# Tuning a nanobody against a bacterial HPr protein

The target, a bacterial HPr family phosphocarrier protein: MKAKGQFTIKNELGLHFRAAAMVVRTLADFRAKVSISNGSTVADARSVLDLMTLAAAPGTKVTVEAEGDDAREAVEALGALIDRNFAE

The starting binder, a nanobody (VHH): QVQLVESGGGLAKPGGSLRLSCVATGTIFGMTYYGWYRQAPGKDRELVAEIDSEGAANYADSVKGRFTISRDDAKNAVYLQMSDLKSEDTAVYYCNILRLVYRRGREVVYDYWGQGTRVTVSS

The predicted pose of the binder on its target:
Amino acid sequence: MKAKGQFTIKNELGLHFRAAAMVVRTLADFRAKVSISNGSTVADARSVLDLMTLAAAPGTKVTVEAEGDDAREAVEALGALIDRNFAE
Amino acid sequence: QVQLVESGGGLAKPGGSLRLSCVATGTIFGMTYYGWYRQAPGKDRELVAEIDSEGAANYADSVKGRFTISRDDAKNAVYLQMSDLKSEDTAVYYCNILRLVYRRGREVVYDYWGQGTRVTVSS
């Protein structure tokens, strides 16, 4: 099963350390392999340090891709997290 | 088990300075990231500053050039030097620790919060 979604980073500091940590914590409930891309860099969404290499500032569109039995649910959960400004 | 104790809040006049301190009790393993957050009455909590395990800092635009985060690993402490204070800086300030621990090839994130210290800036 594969799933994909595009979302816009809107929080003031972008994909800063805590935002990346919240992505990793959200994915603890899922089994899918998940990546996030800014168009030129692809990061493992289960790694805080890898996510920070995206340097996703406010206004950046990111693509979330997932593969596994719960891939759609994982993409939806990350979309909701991003829309809530990473539960800030 | 980690507990956070904030101190250094209080009253200040516009243009003044305060230094917030946060000391973590217990032994800290793994990569540790410190942050300062604040929450004004009727507003959502927001990031003020963060500092990574190598000492690199990130700041909210509203505090850049006025606030400085620093860490002292020997004391398990993080500090926020606040200068050129404004009434908009009035809030309860919270210390945060995020610990990254690798377990069985995966990152596990532990998230610890202090109880907060109040900062009031008024003329």

The target's site combined helical residues, including F17, R18, A21, V24, R25, V48 and L49, with loop residues such as E12, L13, H16, S47 and E88. It offered both greasy surfaces and charged side chains. Positions are numbered sequentially along each chain, without an antibody numbering scheme.

All structures and binding effects here were computed, and none was measured in a lab. Each variant was built on the baseline, the best design up to that point, and compared with it.

## Y102->A

The binder's Y102, in CDR3, had no stable contact with the target. Y102->A was a probable wash. Alanine made no contact either, and although the binder's E50 gained a hydrogen bond to the target's H16, the baseline stayed. The ring seemed dispensable.

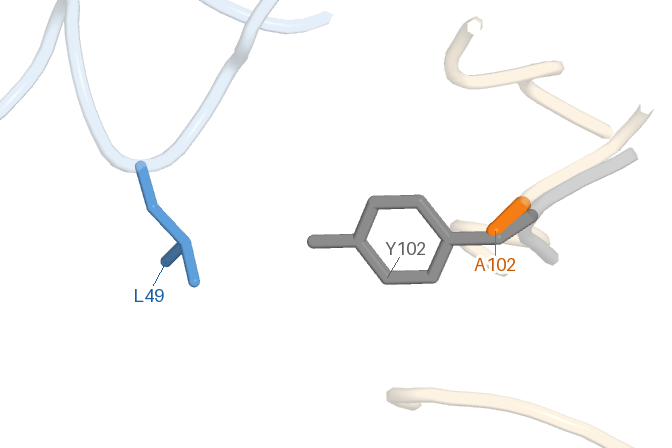
Y102->A near the target's L49, with the old side chain in gray, the new one in orange and target residues in blue. Throughout, dashed lines are the polar contacts of just the one model drawn; the text counts only contacts that most of the models share.

## E54->R

E54, in the binder's CDR2, also lacked a lasting contact. With E54->R introduced, binding was predicted to stay about the same. Arginine found no partner, so the reversed charge was probably too remote to matter. It was not kept.

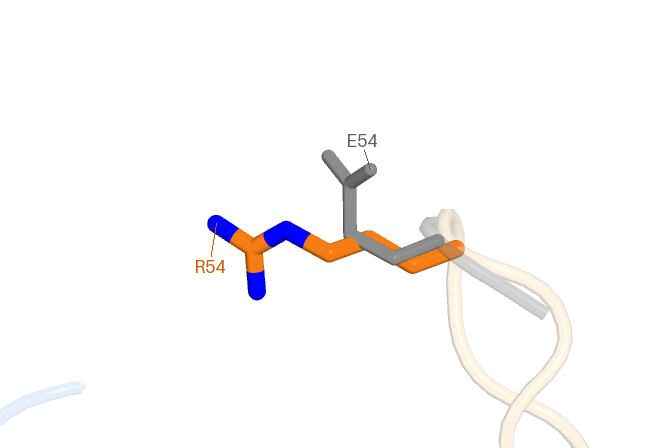
E54->R, with no target residue close enough to draw.

## N58->Y/D111->Q

In the binder, CDR2's N58 had no regular partner, while CDR3's D111 formed salt bridges with the target's R18 and R25. Bearing both substitutions, the binder was predicted to bind with roughly unchanged strength.

Y58 rested against the target's L13 and F17. Q111 hydrogen-bonded to its R18 and E88 and leaned on R25. The new contacts may have offset the lost salt bridges, but the pair's effects could not be separated. Neither was kept.

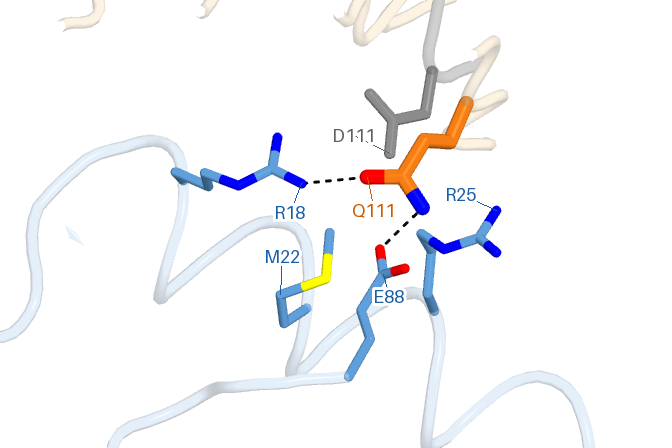
D111->Q beside the target's R18, M22, R25 and E88.

## E50->Y

The binder's E50, in CDR2, lay against the target's H16 and hydrogen-bonded to the backbone of F17. The computed outcome for E50->Y was a wash. Tyrosine touched L13, H16 and F17 but lost the hydrogen bond, apparently an even trade. Glutamate stayed.

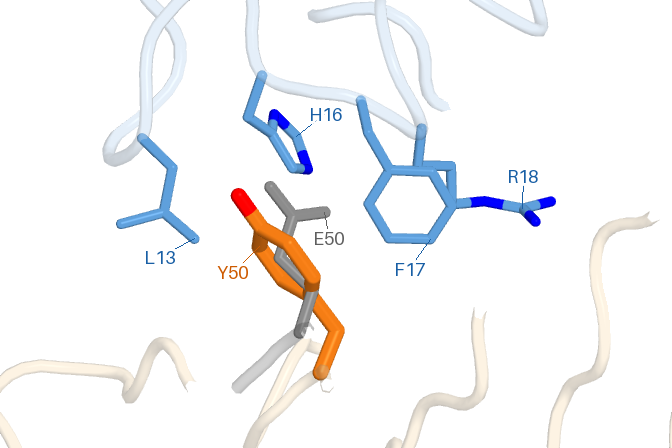
E50->Y among the target's L13, H16, F17 and R18.

## N96->G

N96, in the binder's CDR3, hydrogen-bonded to the target's R18. The N96->G form was predicted to grip less tightly, and was dropped. No reliable bound structure emerged. Glycine has no side chain to accept that bond, and its flexibility may also have loosened the loop.

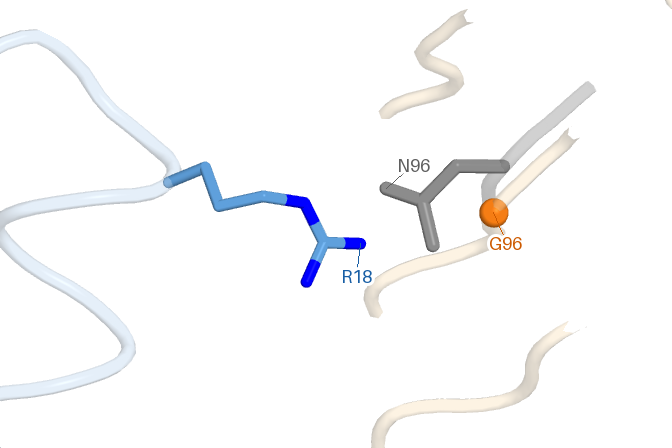
N96->G next to the target's R18.

## E107->H

The binder's E107, further along CDR3, touched the target's S47 and hydrogen-bonded to the backbone of V48. E107->H was a probable impairment and was discarded. The binder's placement became uncertain. A carboxylate suits an exposed backbone NH, and histidine's ring may have been unable to copy that geometry.

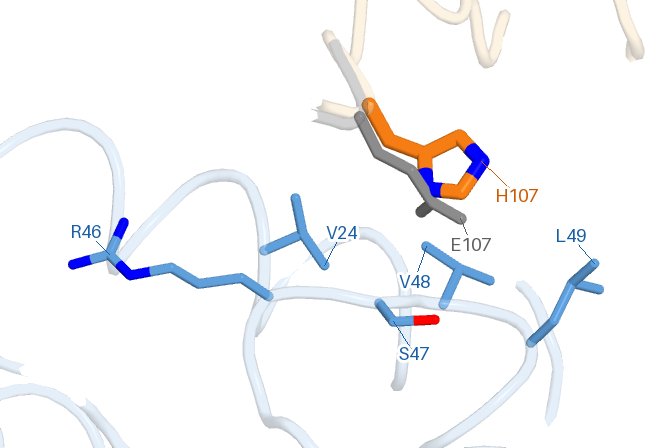
E107->H by the target's R46, S47, V48 and L49.

## Y33->S/L100->V

The binder's Y33, in CDR1, sat against the target's F17, and CDR3's L100 touched both F17 and V48. With these two substitutions, binding was predicted to improve, and the variant became the baseline.

The binder shifted on the target. S33 kept the F17 contact and hydrogen-bonded to R18 through both side chain and backbone, while V100 retained leucine's partners. The binder's M31 also reached F17. Smaller side chains may have allowed a closer fit, though this variant alone could not show which one mattered.

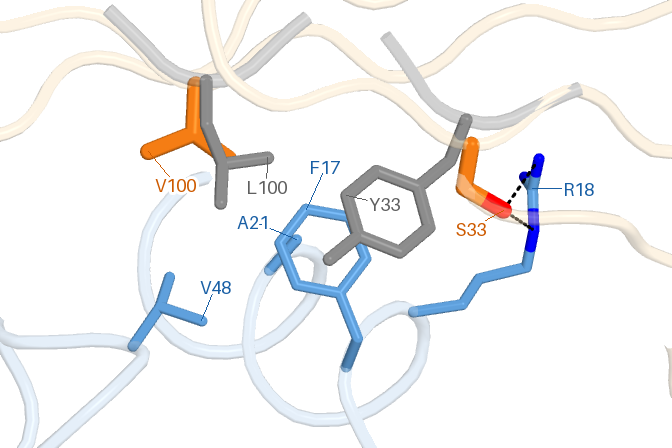
Y33->S/L100->V with the target's F17, R18, A21 and V48, the old binder laid onto the new pose.

## Y34->Q/N58->D

The binder's Y34, in CDR1, only grazed the target's R18, and N58 now touched L13. Carrying both substitutions, the binder was expected to bind about as strongly as before.

Q34 had no consistent contact, and D58 remained against L13. The binder's S33 lost its hydrogen bonds to R18, while its L47 and E50 picked up L13 and its L98 picked up F17. These shifts may have canceled out. The baseline stood.

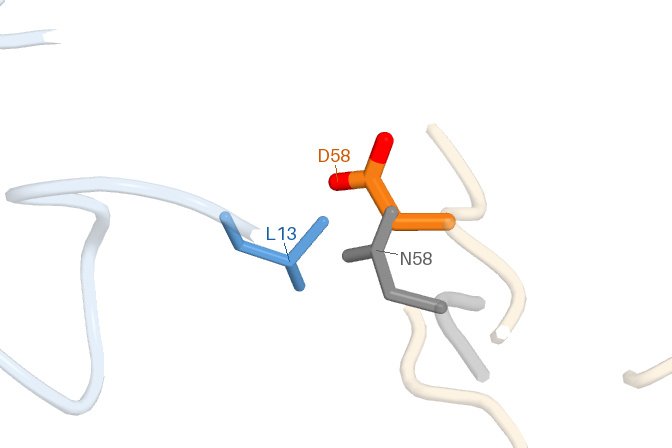
N58->D beside the target's L13.

## V100->I

The binder's V100 sat against the target's F17 and V48. Against the baseline, the predicted outcome for V100->I was a loss, so valine stayed.

Isoleucine touched the same two residues. Elsewhere, the salt bridge from the binder's framework K64 to the target's E12 disappeared, as did smaller contacts with the target's R25 and E88. Isoleucine's shape may have nudged the binder, but the local contacts did not explain the result.

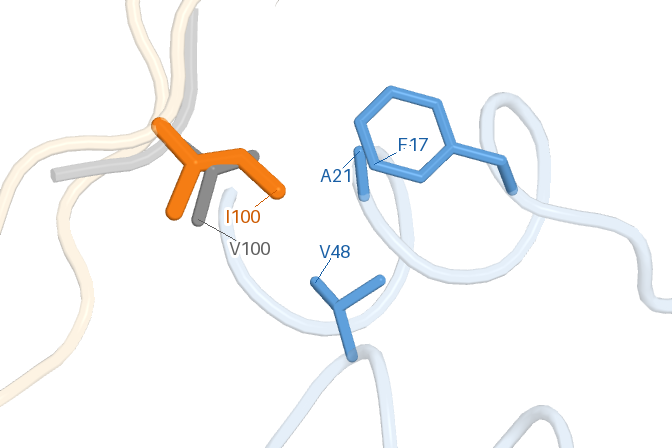
V100->I facing the target's F17, A21 and V48.

## L98->Q/D111->E

In the binder's CDR3, L98 lay along the target's R18. D111 formed a salt bridge with R25 but also sat near the like-charged E88. The L98->Q/D111->E form was predicted to grip far less tightly and was rejected.

The complex could not be modeled with confidence. Glutamine may have been a poor cover for the hydrocarbon stem of R18, or the longer glutamate may have approached E88 too closely.

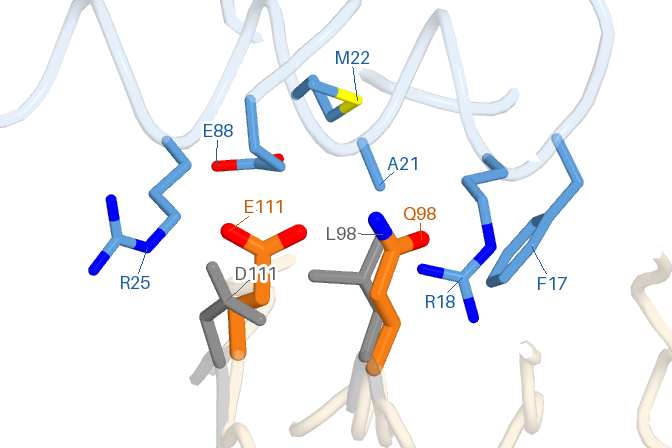
L98->Q/D111->E laid onto the earlier pose, with the target's F17, R18, A21, M22, R25 and E88.

## V100->P

The binder's V100 still bridged the target's F17 and V48. V100->P was a probable impairment and was not kept. Proline retained both partners, and only a contact between the binder's W113 and the target's E88 was lost. That explains little, though proline may have constrained CDR3 awkwardly.

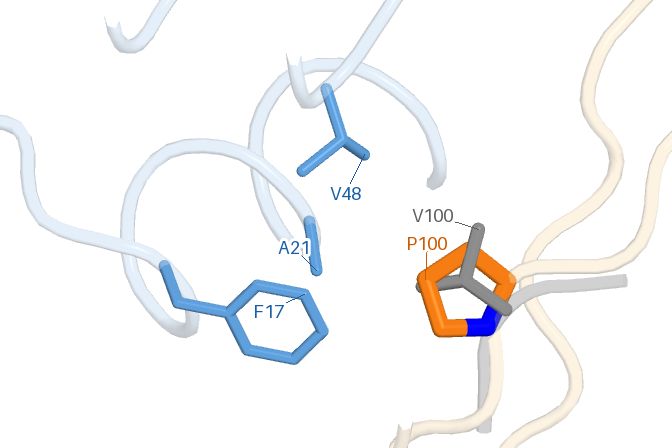
V100->P facing the target's F17, A21 and V48.

## Y34->L/L98->A

The binder's Y34 brushed the target's R18, and L98 rested on it. With Y34->L/L98->A introduced, binding was predicted to weaken sharply, and the baseline held.

No dependable pose was found. Suspicion fell on L98, since both variants that replaced it fared badly and Y34 had been replaced once without harm. Neither variant changed L98 alone, however.

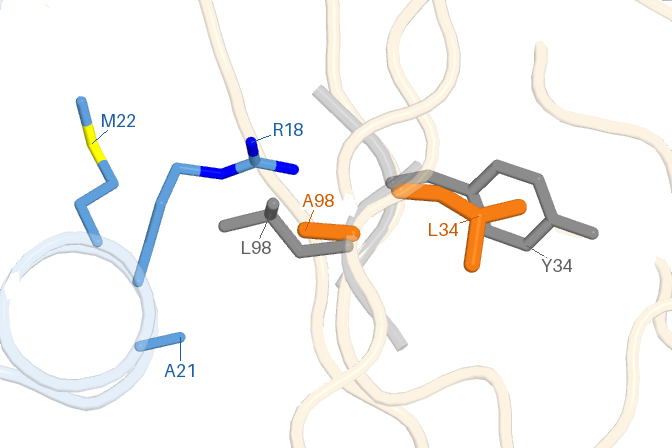
Y34->L/L98->A laid onto the earlier pose, near the target's R18, A21 and M22.

## N96->K

The binder's N96 still hydrogen-bonded to the target's R18. Bearing N96->K, the binder was predicted to bind much less strongly, and asparagine stayed. The bound arrangement was left unresolved. Like glycine, lysine cannot accept a side-chain hydrogen bond from arginine, and it probably added charge repulsion too.

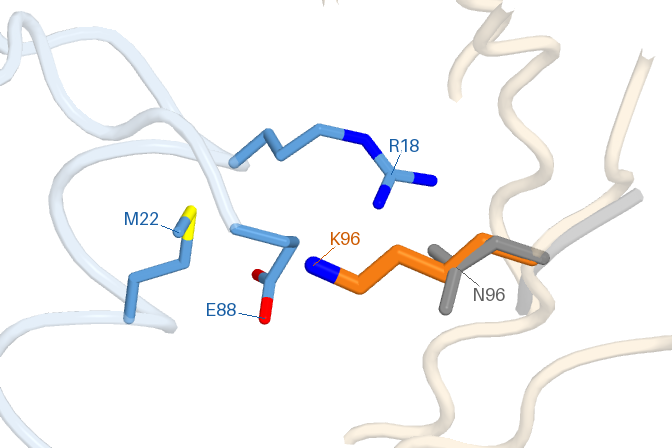
N96->K laid onto the earlier pose, near the target's R18, M22 and E88.

## S33->R

The binder's S33 touched the target's F17 and hydrogen-bonded to R18. The S33->R form had a far weaker predicted grip and was set aside. It produced no trustworthy complex. A long, positive side chain would probably crowd F17 and repel R18.

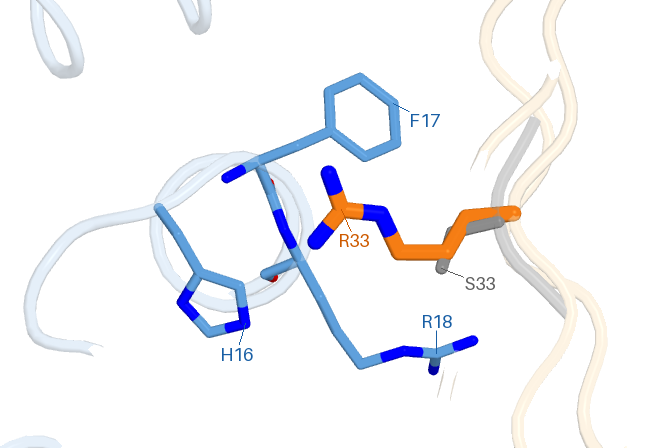
S33->R laid onto the earlier pose, with the target's H16, F17 and R18.

## V100->L

This substitution returned the binder's V100, in contact with the target's F17 and V48, to its original leucine. The computed outcome was a gain, and the variant became the baseline.

Leucine added a contact with the target's L49, and the binder's L98 reached A21. Leucine branches farther from the backbone than valine or isoleucine, which may suit this hydrophobic patch. The baseline now differed from the start only by Y33->S, which therefore earned the credit for the earlier predicted gain.

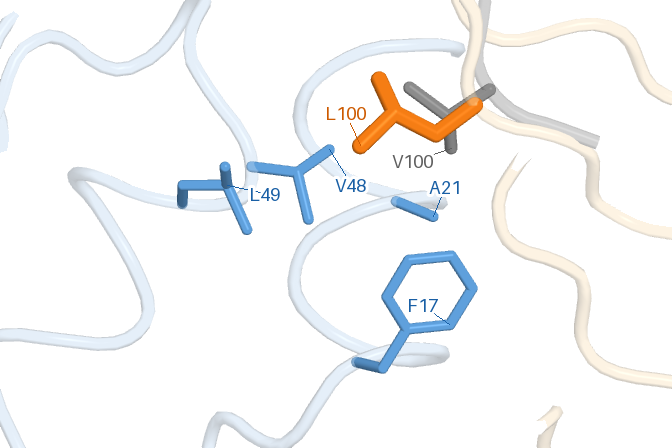
V100->L with the target's F17, A21, V48 and L49.

## S53->P

The binder's S53, in CDR2, had no persistent contact with the target. S53->P was a probable improvement and was carried forward. Proline settled against the target's F17. Its nonpolar ring is a natural partner for an aromatic side chain, and it may also have steadied the loop.

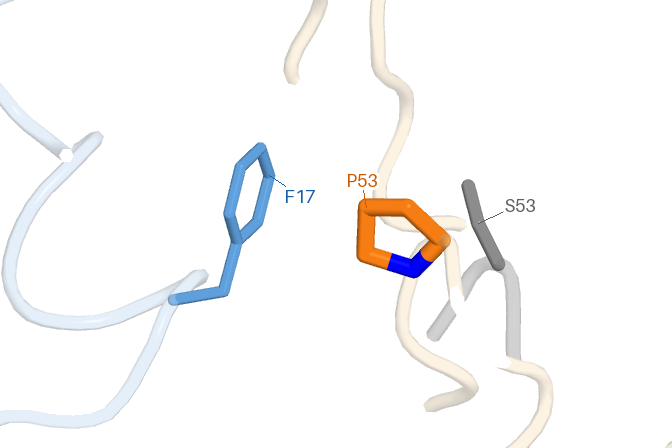
S53->P beside the target's F17.

## S33->Y

The binder's S33 lay against the target's F17 and R18, hydrogen-bonding to the latter. With the original tyrosine restored, binding was predicted to weaken greatly, so serine stayed.

Y33 touched only F17, and the binder's M31 and P53 both lost hold of that ring. A regained salt bridge from the binder's D111 to R18 did not compensate. As with arginine, bulk was the likely problem, here keeping neighbors away from F17.

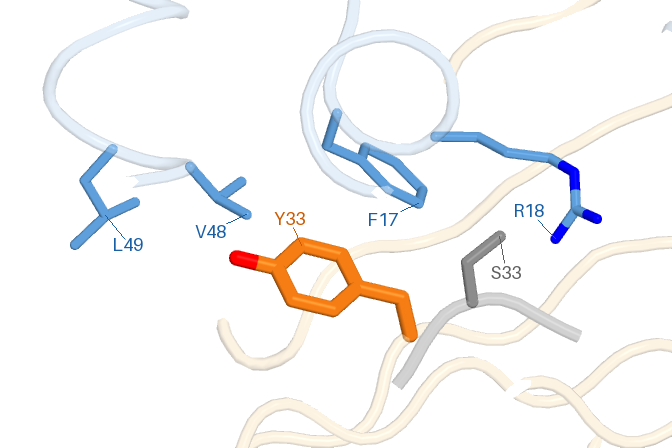
S33->Y among the target's F17, R18, V48 and L49.

## V109->W

The binder's V109, in CDR3, nestled against the target's A21, V24 and R25. Bearing V109->W, the binder was expected to bind far less strongly, and the substitution was dropped. Tryptophan kept only R25, despite new contacts elsewhere with the target's F17 and L49. It was probably too large to sit where valine had met the helix.

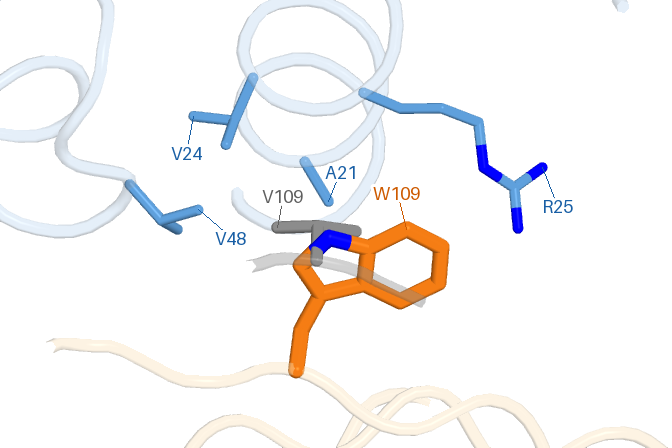
V109->W against the target's A21, V24, R25 and V48.

## The best design

The best design overall carried Y33->S/S53->P: QVQLVESGGGLAKPGGSLRLSCVATGTIFGMTSYGWYRQAPGKDRELVAEIDPEGAANYADSVKGRFTISRDDAKNAVYLQMSDLKSEDTAVYYCNILRLVYRRGREVVYDYWGQGTRVTVSS

Its interface was modeled with confidence, and its predicted binding was far better than that of the starting nanobody.

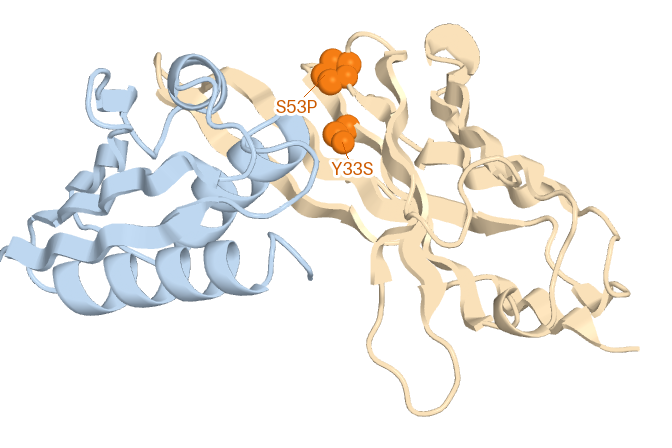
The final complex, with the target in pale blue, the binder in pale orange and the side chains that differ from the start as orange spheres.

## What this target wants

The predictions favor surrounding the target's F17 with nonpolar side chains, here the binder's M31, P53 and L100, while keeping binder position 33 small. Serine there appears to leave room for its neighbors and can hydrogen-bond to the target's R18. That arginine also favors a hydrogen-bond acceptor at binder position 96 and, less certainly, a leucine at 98.

Shape mattered elsewhere in the binder's CDR3. The models preferred leucine at 100 over valine, isoleucine or proline, a compact valine at 109 against the target's helix, and glutamate at 107 facing the target's S47 and V48 backbone. Binder positions 50, 54, 58 and 102 tolerated the changes tried, without a predicted gain.

The predictions argue against bulk at binder positions 33 and 109, positive charge beside the target's R18, and giving up the hydrogen bonds made by the binder's N96 and E107.